# Designing a nanobody against a YlxR domain-containing protein

The target is a YlxR domain-containing protein from Mycoplasmatota.

Target sequence: MNEKNKIPYTRKCIITNEIVNHELLIRFDYNKSKNEVNLDLDRTLKGRGCYMLLNVENWTKAKKTKALNRAFRTNVSKETYDKIDKIIQEVLNEQEKYKN

Starting nanobody, numbered sequentially along the chain: QVQLVESGGGLVQAGGTLKLSCAASGSISRMALVAWYRQAPGKQRELVASILGPGMINYADSVKGRFTISKDNAENTLYLRMNSLKPEDTAVYYCKARRFSENDSAKYWGQGTQVTVSS

Predicted structure:
């Protein structure tokens, strides 16, 4: 039996509202003291998190609706969205190669 | 800087099982994506399986249900367990690791290990 378990916690996707194992979501981090929002792919940042199922549709909607602004209740600059977008586009391209 | 070394390839009959290992000789604890790719003769290199972050796993449709990707952060090693092998799985298998950063993305490839599945 797998008894030495760390029961994984669940989180809500900020776009679809689906509640899933947090390991299936990408994490965004808000550092309140520095007022900084960053993509946290390797799960090393210590701020408040919000989470999203990663696909082209969800990220497009997140940008158009300023989902990070709502989730963190702060103004997230265009420059921050653009920085995160560049990284997300690279990740999406990697995951979609040869999927067809 | 990270060096990746694959092992565990070989010749196996169809229906057989192999387990590939990819040992990292540098730190991969901060690599946001780790993956296995393969390249058959005359074909493009294709993604087989990947892990993004702590556990977002993707598989190519051709291997779903037969292959299992995993990693051991303490041993700095990525694995691919391949069950129910078919001749179509014959390829050189490559390990990949990527860091994503705003300045530059680091990516590292192994040298590959040959898997040959006979009928």
């Amino acid at each position: 039996m797998n008894e030495k378990n760390k029961i994984p916690y669940t989180r809500k996707c900020i776009i679809t509202n689906e509640i899933v194992n947090h390991e299936l979501l990408i994490r965004f981090d808000y550092n309140k003291s520095k007022n900084e929002v960053n993509l946290d792919l390797d799960r090393t940042l210590k701020g408040r998190g919000c989470y999203m199922l990663l696909n082209v549709e969800n990220w497009t909607k997140a940008k158009k609706t300023k989902a990070l602004n709502r989730a963190f209740r702060t103004n997230v600059s265009k420059e921050t969205y653009d920085k995160i977008d560049k990284i997300i586009q690279e990740v999406l391209n990697e995951q979609e190669k040869y999927k067809n | 800087q990270v060096q990746l070394v694959e092992s565990g390839g070989g010749l196996v009959q169809a229906g057989g099982t192999l387990k590939l290992s990819c040992a990292a000789s540098g730190s991969i604890s901060r690599m946001a994506l780790v993956a296995w790719y393969r390249q058959a003769p005359g074909k493009q290199r294709e993604l087989v399986a990947s892990i993004l972050g702590p556990g977002m796993i993707n598989y190519a449709d051709s291997v779903k249900g037969r292959f299992t990707i995993s990693k051991d952060n303490a041993e700095n090693t990525l694995y691919l367990r391949m069950n129910s092998l078919k001749p179509e799985d014959t390829a050189v298998y490559y390990c990949k690791a990527r860091r994503f950063s705003e300045n530059d993305s680091a990516k590292y490839w192994g040298q590959g290990t040959q898997v040959t599945v006979s009928s």

All structures and binding effects here are computed rather than measured, and they may be mistaken.

## CDR2 and CDR3 contacts with the target's leucines

Trial 1 makes M56Y in CDR2. The methionine rests against the target's L24 and L25, and its backbone hydrogen-bonds to that of the target's E23. When M56Y is introduced, the predicted complex is far weaker than with the starting design, which remains the baseline. The model finds no reliable pose, perhaps because a broad, rigid ring does not fit where the flexible methionine does.

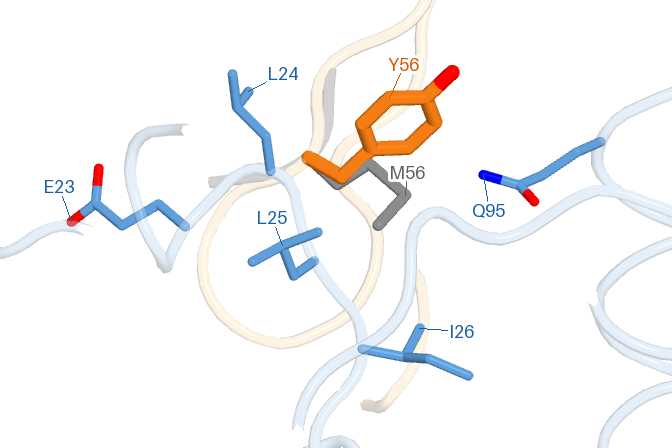
M56Y overlaid on the baseline pose near the target's E23, L24, L25, I26 and Q95, with the old side chain gray, the new one orange and target residues blue. These views use one predicted model apiece and draw its polar contacts as dashes; the text counts only contacts that most of the models share.

Trial 2 makes F100M in CDR3, where the phenylalanine lies against the target's loop residue L41 and helix residues I87, E90 and V91. F100M, applied to the baseline, yields a much looser predicted binder with no settled pose. Methionine is also hydrophobic, so the ring's shape and rigidity probably matter.

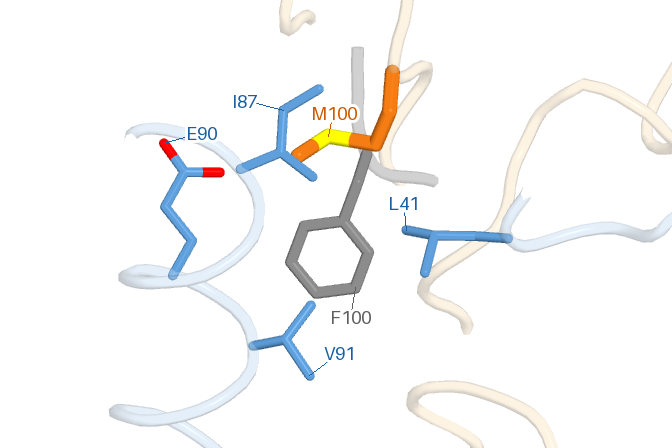
F100M beside the target's L41, I87, E90 and V91.

Trial 3 combines R30H and L33R in CDR1 with R98K in CDR3. R30 grazes the target's D42 and T44, L33 leans on its E94, and R98 forms salt bridges with its E90 and E94. With these in place, the binder appears in the model to fall far below the baseline. Its placement is uncertain, and the loss cannot be traced to one mutation.

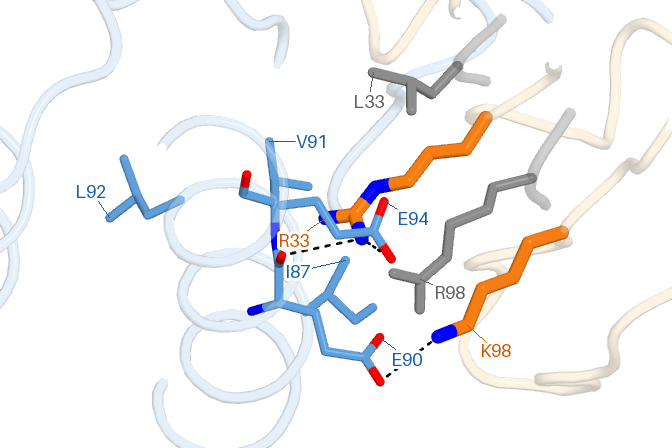
L33R and R98K near the target's I87, E90, V91, L92 and E94.

Trial 4 makes F100R, replacing the ring that meets the target's L41, I87, E90 and V91. Predicted binding goes down sharply, and no dependable pose emerges. Arginine could in principle pair with E90, but it likely brings a charge into a largely nonpolar site while giving up the ring's packing.

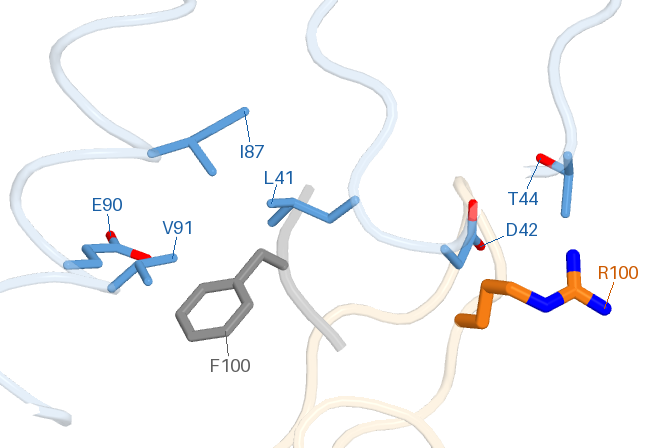
F100R overlaid on the baseline pose near the target's L41, D42, T44, I87, E90 and V91.

## CDR1, CDR2 and the region around the target's E23 and L41

Trial 5 combines R30T with P54S and G55E in CDR2. R30 skims the target's D42 and T44, P54 sits against its E23 and R43, and G55 brushes its E23 and L24. Adding these mutations should, by prediction, make binding far weaker. The model cannot place the binder with confidence. Repulsion between the new glutamate and the target's E23 is plausible, as is a floppier loop without proline, but neither is tested alone.

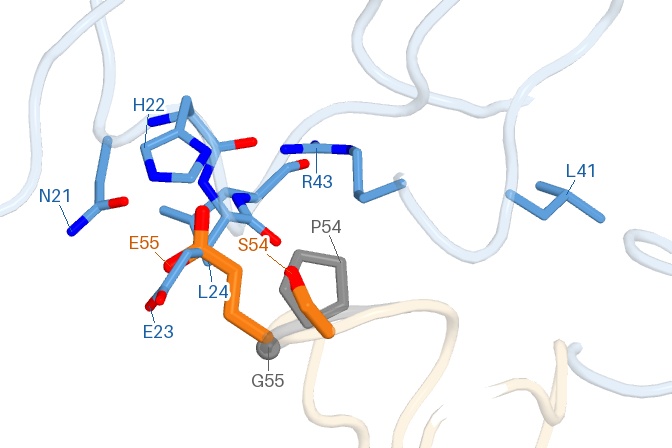
P54S and G55E overlaid on the baseline pose near the target's N21, H22, E23, L24, L41 and R43.

Trial 6 makes A32V in CDR1, where the alanine touches the target's L41. When A32V is introduced, the modelled complex is weaker. No pose is well defined, and there may be too little room beside L41 for a branched side chain.

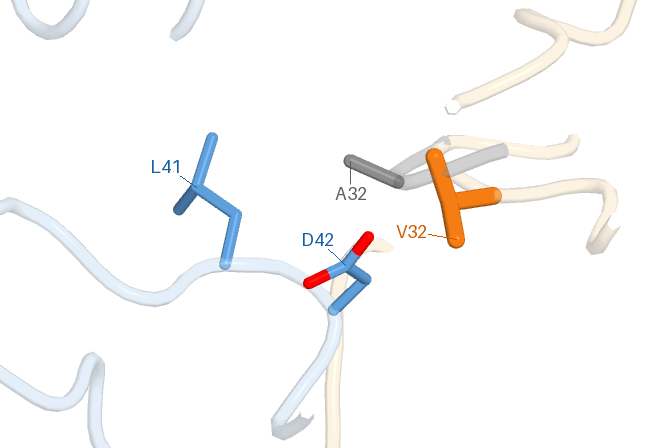
A32V beside the target's L41 and D42.

Trial 7 combines L52V and G55R in CDR2 with E102M in CDR3. L52 contacts the target's V91, G55 lies lightly against its E23 and L24, and E102 forms a salt bridge with its K83. The set yields a tighter predicted binder and becomes the baseline.

R55 forms a salt bridge with the target's E23 and takes over the backbone hydrogen bond from M56. V52 reaches the target's V91 and Q95, while M102 trades its salt bridge for packing against the target's N38, K83 and I84. The binder's N58 also engages the target's Q95, and framework residues Q44 and E46 lose contact with the target's Y98. The new charge pair is a plausible contributor, though this trial cannot apportion the gain.

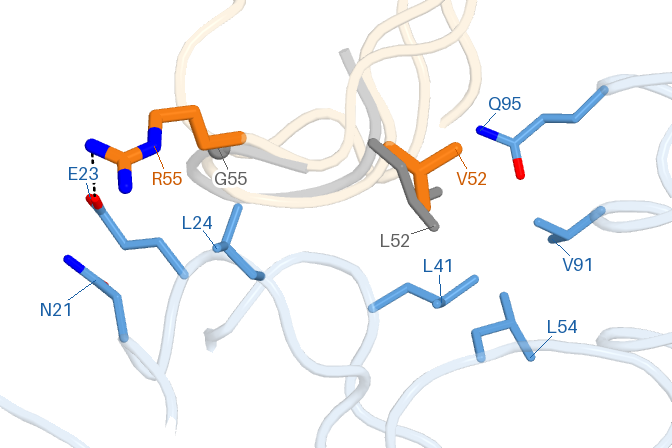
L52V and G55R near the target's N21, E23, L24, L41, L54, V91 and Q95.

Trial 8 pairs A32S with M56I. A32 touches the target's L41, and M56 now lies against its L24, L25 and L54. With both in place, the binder is predicted to outbind the baseline, and both carry forward. S32 keeps the L41 contact, I56 meets the target's L24, L25 and I26, and V52 loses touch with the target's Q95. Compact isoleucine may suit this hydrophobic patch better than tyrosine, and serine may be small enough where valine is not. Either mutation could supply the gain.

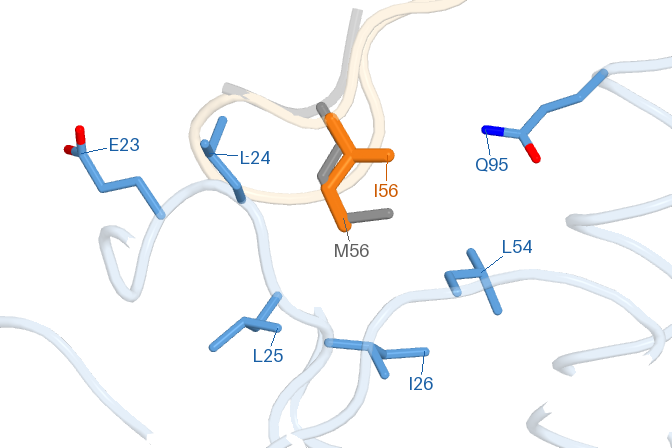
M56I near the target's E23, L24, L25, I26, L54 and Q95.

Trial 9 makes R55G. The arginine lies along the target's E23 and L24, holding E23 through both a salt bridge and a backbone hydrogen bond. Predicted binding goes down, so R55 stays. Glycine keeps only the backbone bond, which suggests that the arginine's charge and packing add something of their own.

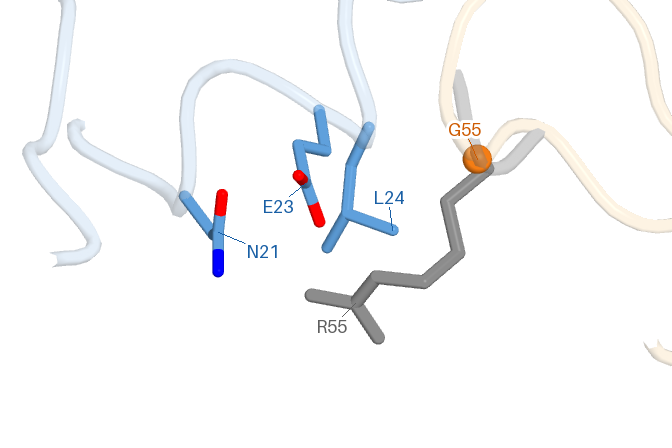
R55G near the target's N21, E23 and L24.

Trial 10 combines S29T in CDR1, P54G in CDR2 and K96R in CDR3. S29 only grazes the target's D42, P54 contacts its E23 and R43, and K96 forms a salt bridge with its E94. Adding these three is expected to make binding far weaker. No trustworthy pose results. Like trial 5, this removes a proline that may hold CDR2 in shape, but the other mutations could be responsible.

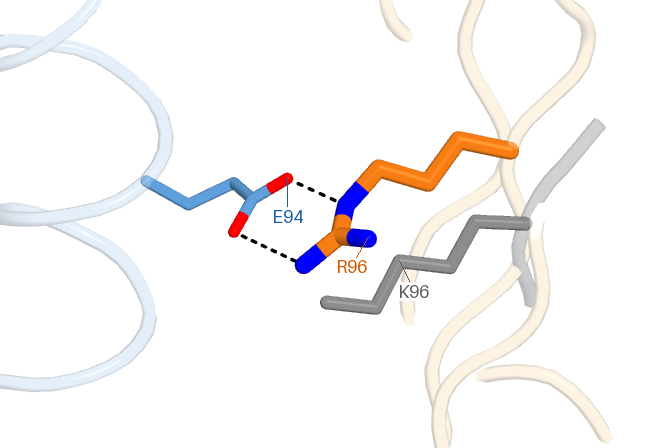
K96R beside the target's E94.

Trial 11 restores three starting residues through S32A, R55G and M102E. S32 touches the target's L41, R55 engages its E23 and L24, and M102 rests on its N38 and K83. When these are introduced, the predicted complex is weaker. A32 keeps the L41 contact and E102 regains its salt bridge to K83, but G55 retains only the backbone bond to E23. R55G alone has a similar effect, so it could account for this loss.

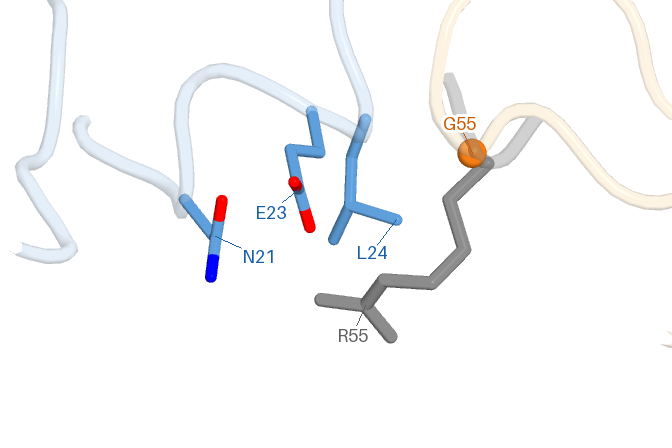
R55G with the target's N21, E23 and L24.

Trial 12 makes R99T in CDR3, where the arginine forms a salt bridge with the target's D42. R99T yields a binder predicted to be about equivalent to the baseline, and it is not adopted. Threonine makes no lasting target contact, so this salt bridge seems to contribute little.

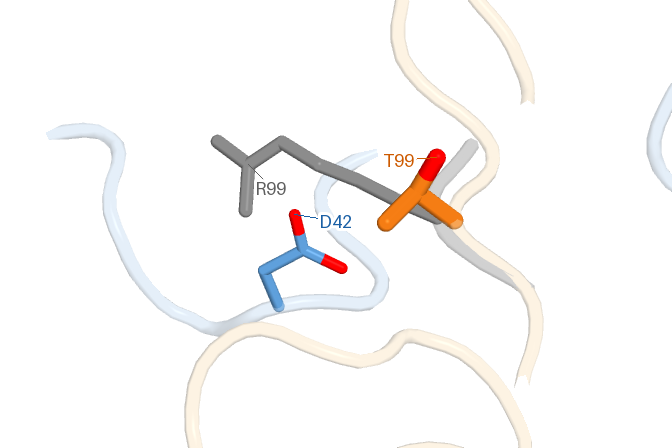
R99T beside the target's D42.

Trial 13 makes G53D in CDR2, at a glycine in faint contact with the target's L41. With G53D in place, the binder appears in the prediction to underperform the baseline badly. Its pose is unresolved. Aspartate may force a charge against leucine, or the loop may need a backbone shape that glycine allows.

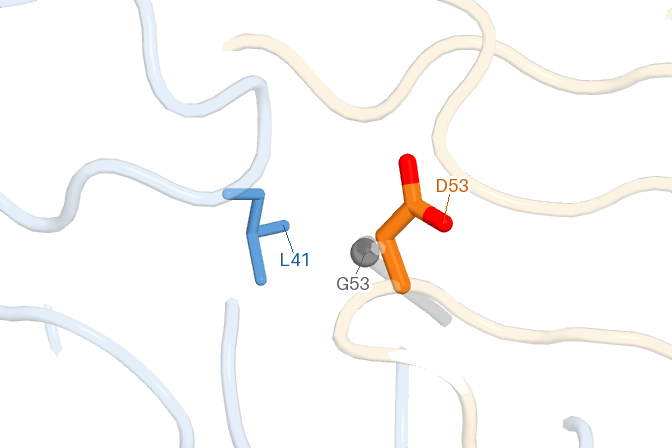
G53D beside the target's L41.

## The target's helix from K83 to Q95

Trial 14 makes N58V in CDR2. The asparagine contacts the target's Q95 and hydrogen-bonds to its backbone. Predicted binding goes up, and V58 joins the baseline. Valine loses that bond but still touches Q95, which gains hydrogen bonds from the binder's S50 and I56 backbone, plus renewed contact with V52. The valine may let Q95 settle more snugly into CDR2.

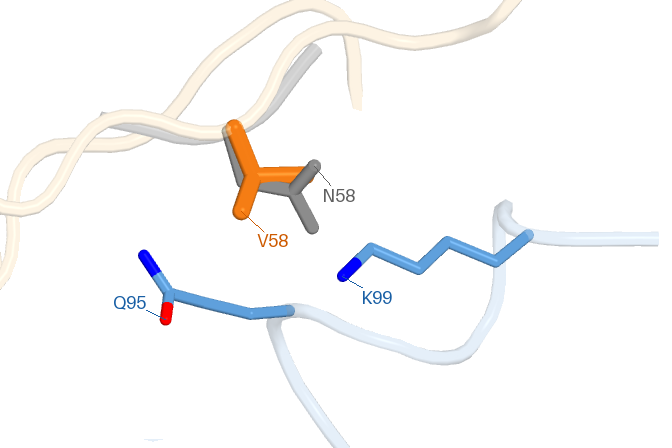
N58V near the target's Q95 and K99.

Trial 15 makes M102T, where the methionine spans the target's N38, K83, I84 and I87. Adding M102T should leave predicted binding about the same, and M102 is retained. Threonine touches only K83, so the wider contacts appear dispensable.

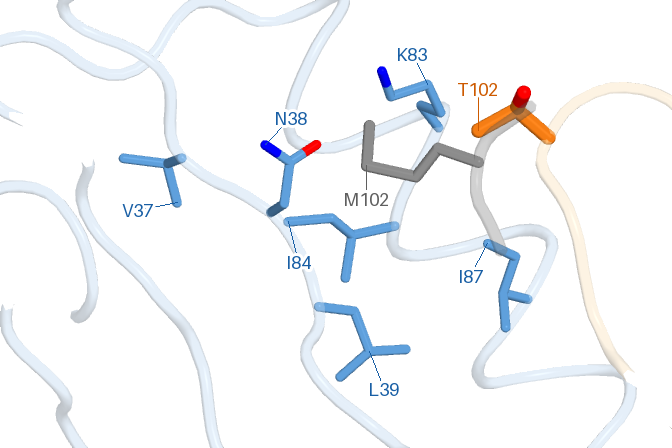
M102T near the target's V37, N38, L39, K83, I84 and I87.

Trial 16 combines V52L, R98I and F100Y. V52 touches the target's V91 and Q95, R98 pairs with its E90 and E94, and F100 meets its L41, I87, E90 and V91. When these are introduced, the predicted complex is essentially no different, and the baseline stands.

Y100 keeps the phenylalanine's contacts, consistent with a preference for a ring. I98 touches E94 without salt bridges, and L52 meets L41 and V91. The binder's L33 gains contact with the target's Q95, while R55 loses packing against the target's E23, and I56 loses the target's I26 and its bond to Q95. Gains and losses may cancel.

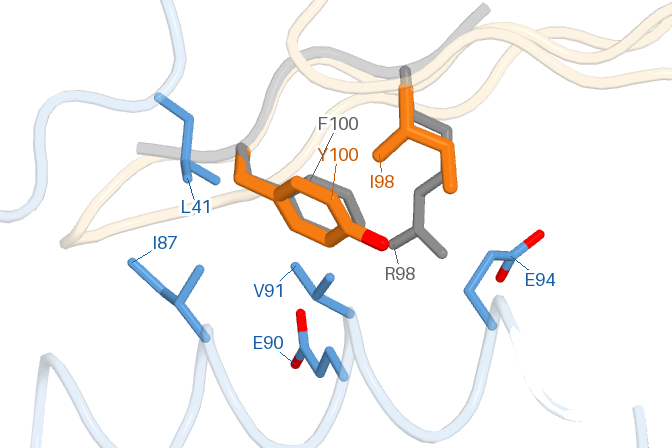
F100Y and R98I near the target's L41, I87, E90, V91 and E94.

## The whole interface

The best design comes from trial 14 and carries A32S, L52V, G55R, M56I, N58V and E102M. It is predicted to bind far better than the start, with a confidently modelled interface.

Final sequence: QVQLVESGGGLVQAGGTLKLSCAASGSISRMSLVAWYRQAPGKQRELVASIVGPRIIVYADSVKGRFTISKDNAENTLYLRMNSLKPEDTAVYYCKARRFSMNDSAKYWGQGTQVTVSS

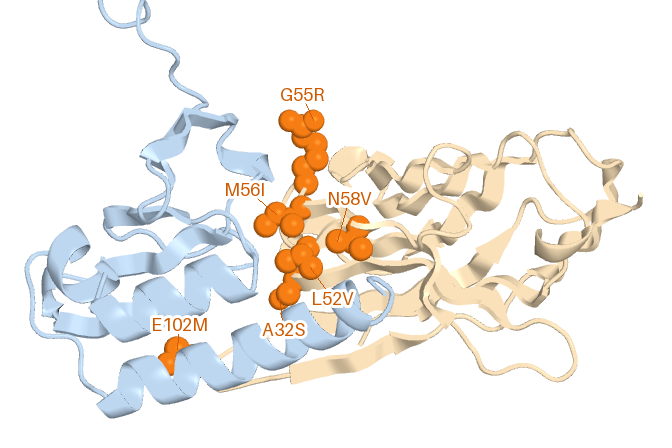
The final complex, with the target pale blue, the binder pale orange and side chains that differ from the start as orange spheres.

The predictions favor an aromatic ring at binder position 100, against the target's L41, I87 and V91, and an arginine at 55 paired with the target's E23. They also favor valine over asparagine at 58, beside the target's Q95. The best design has isoleucine at 56 against the target's L24, L25 and I26, valine at 52 against its V91, and a small serine at 32 next to its L41, although these three arrive in combined trials.

The binder's G53 is worth keeping. So, on less direct evidence, are its P54 and the L33, Y37 and K96 that surround the target's E94. Positions 99 and 102 look permissive, and the salt bridges from R98 can be lost in at least one combination. The predictions disfavor methionine or arginine at 100, tyrosine at 56, valine at 32, aspartate at 53 and glycine at 55.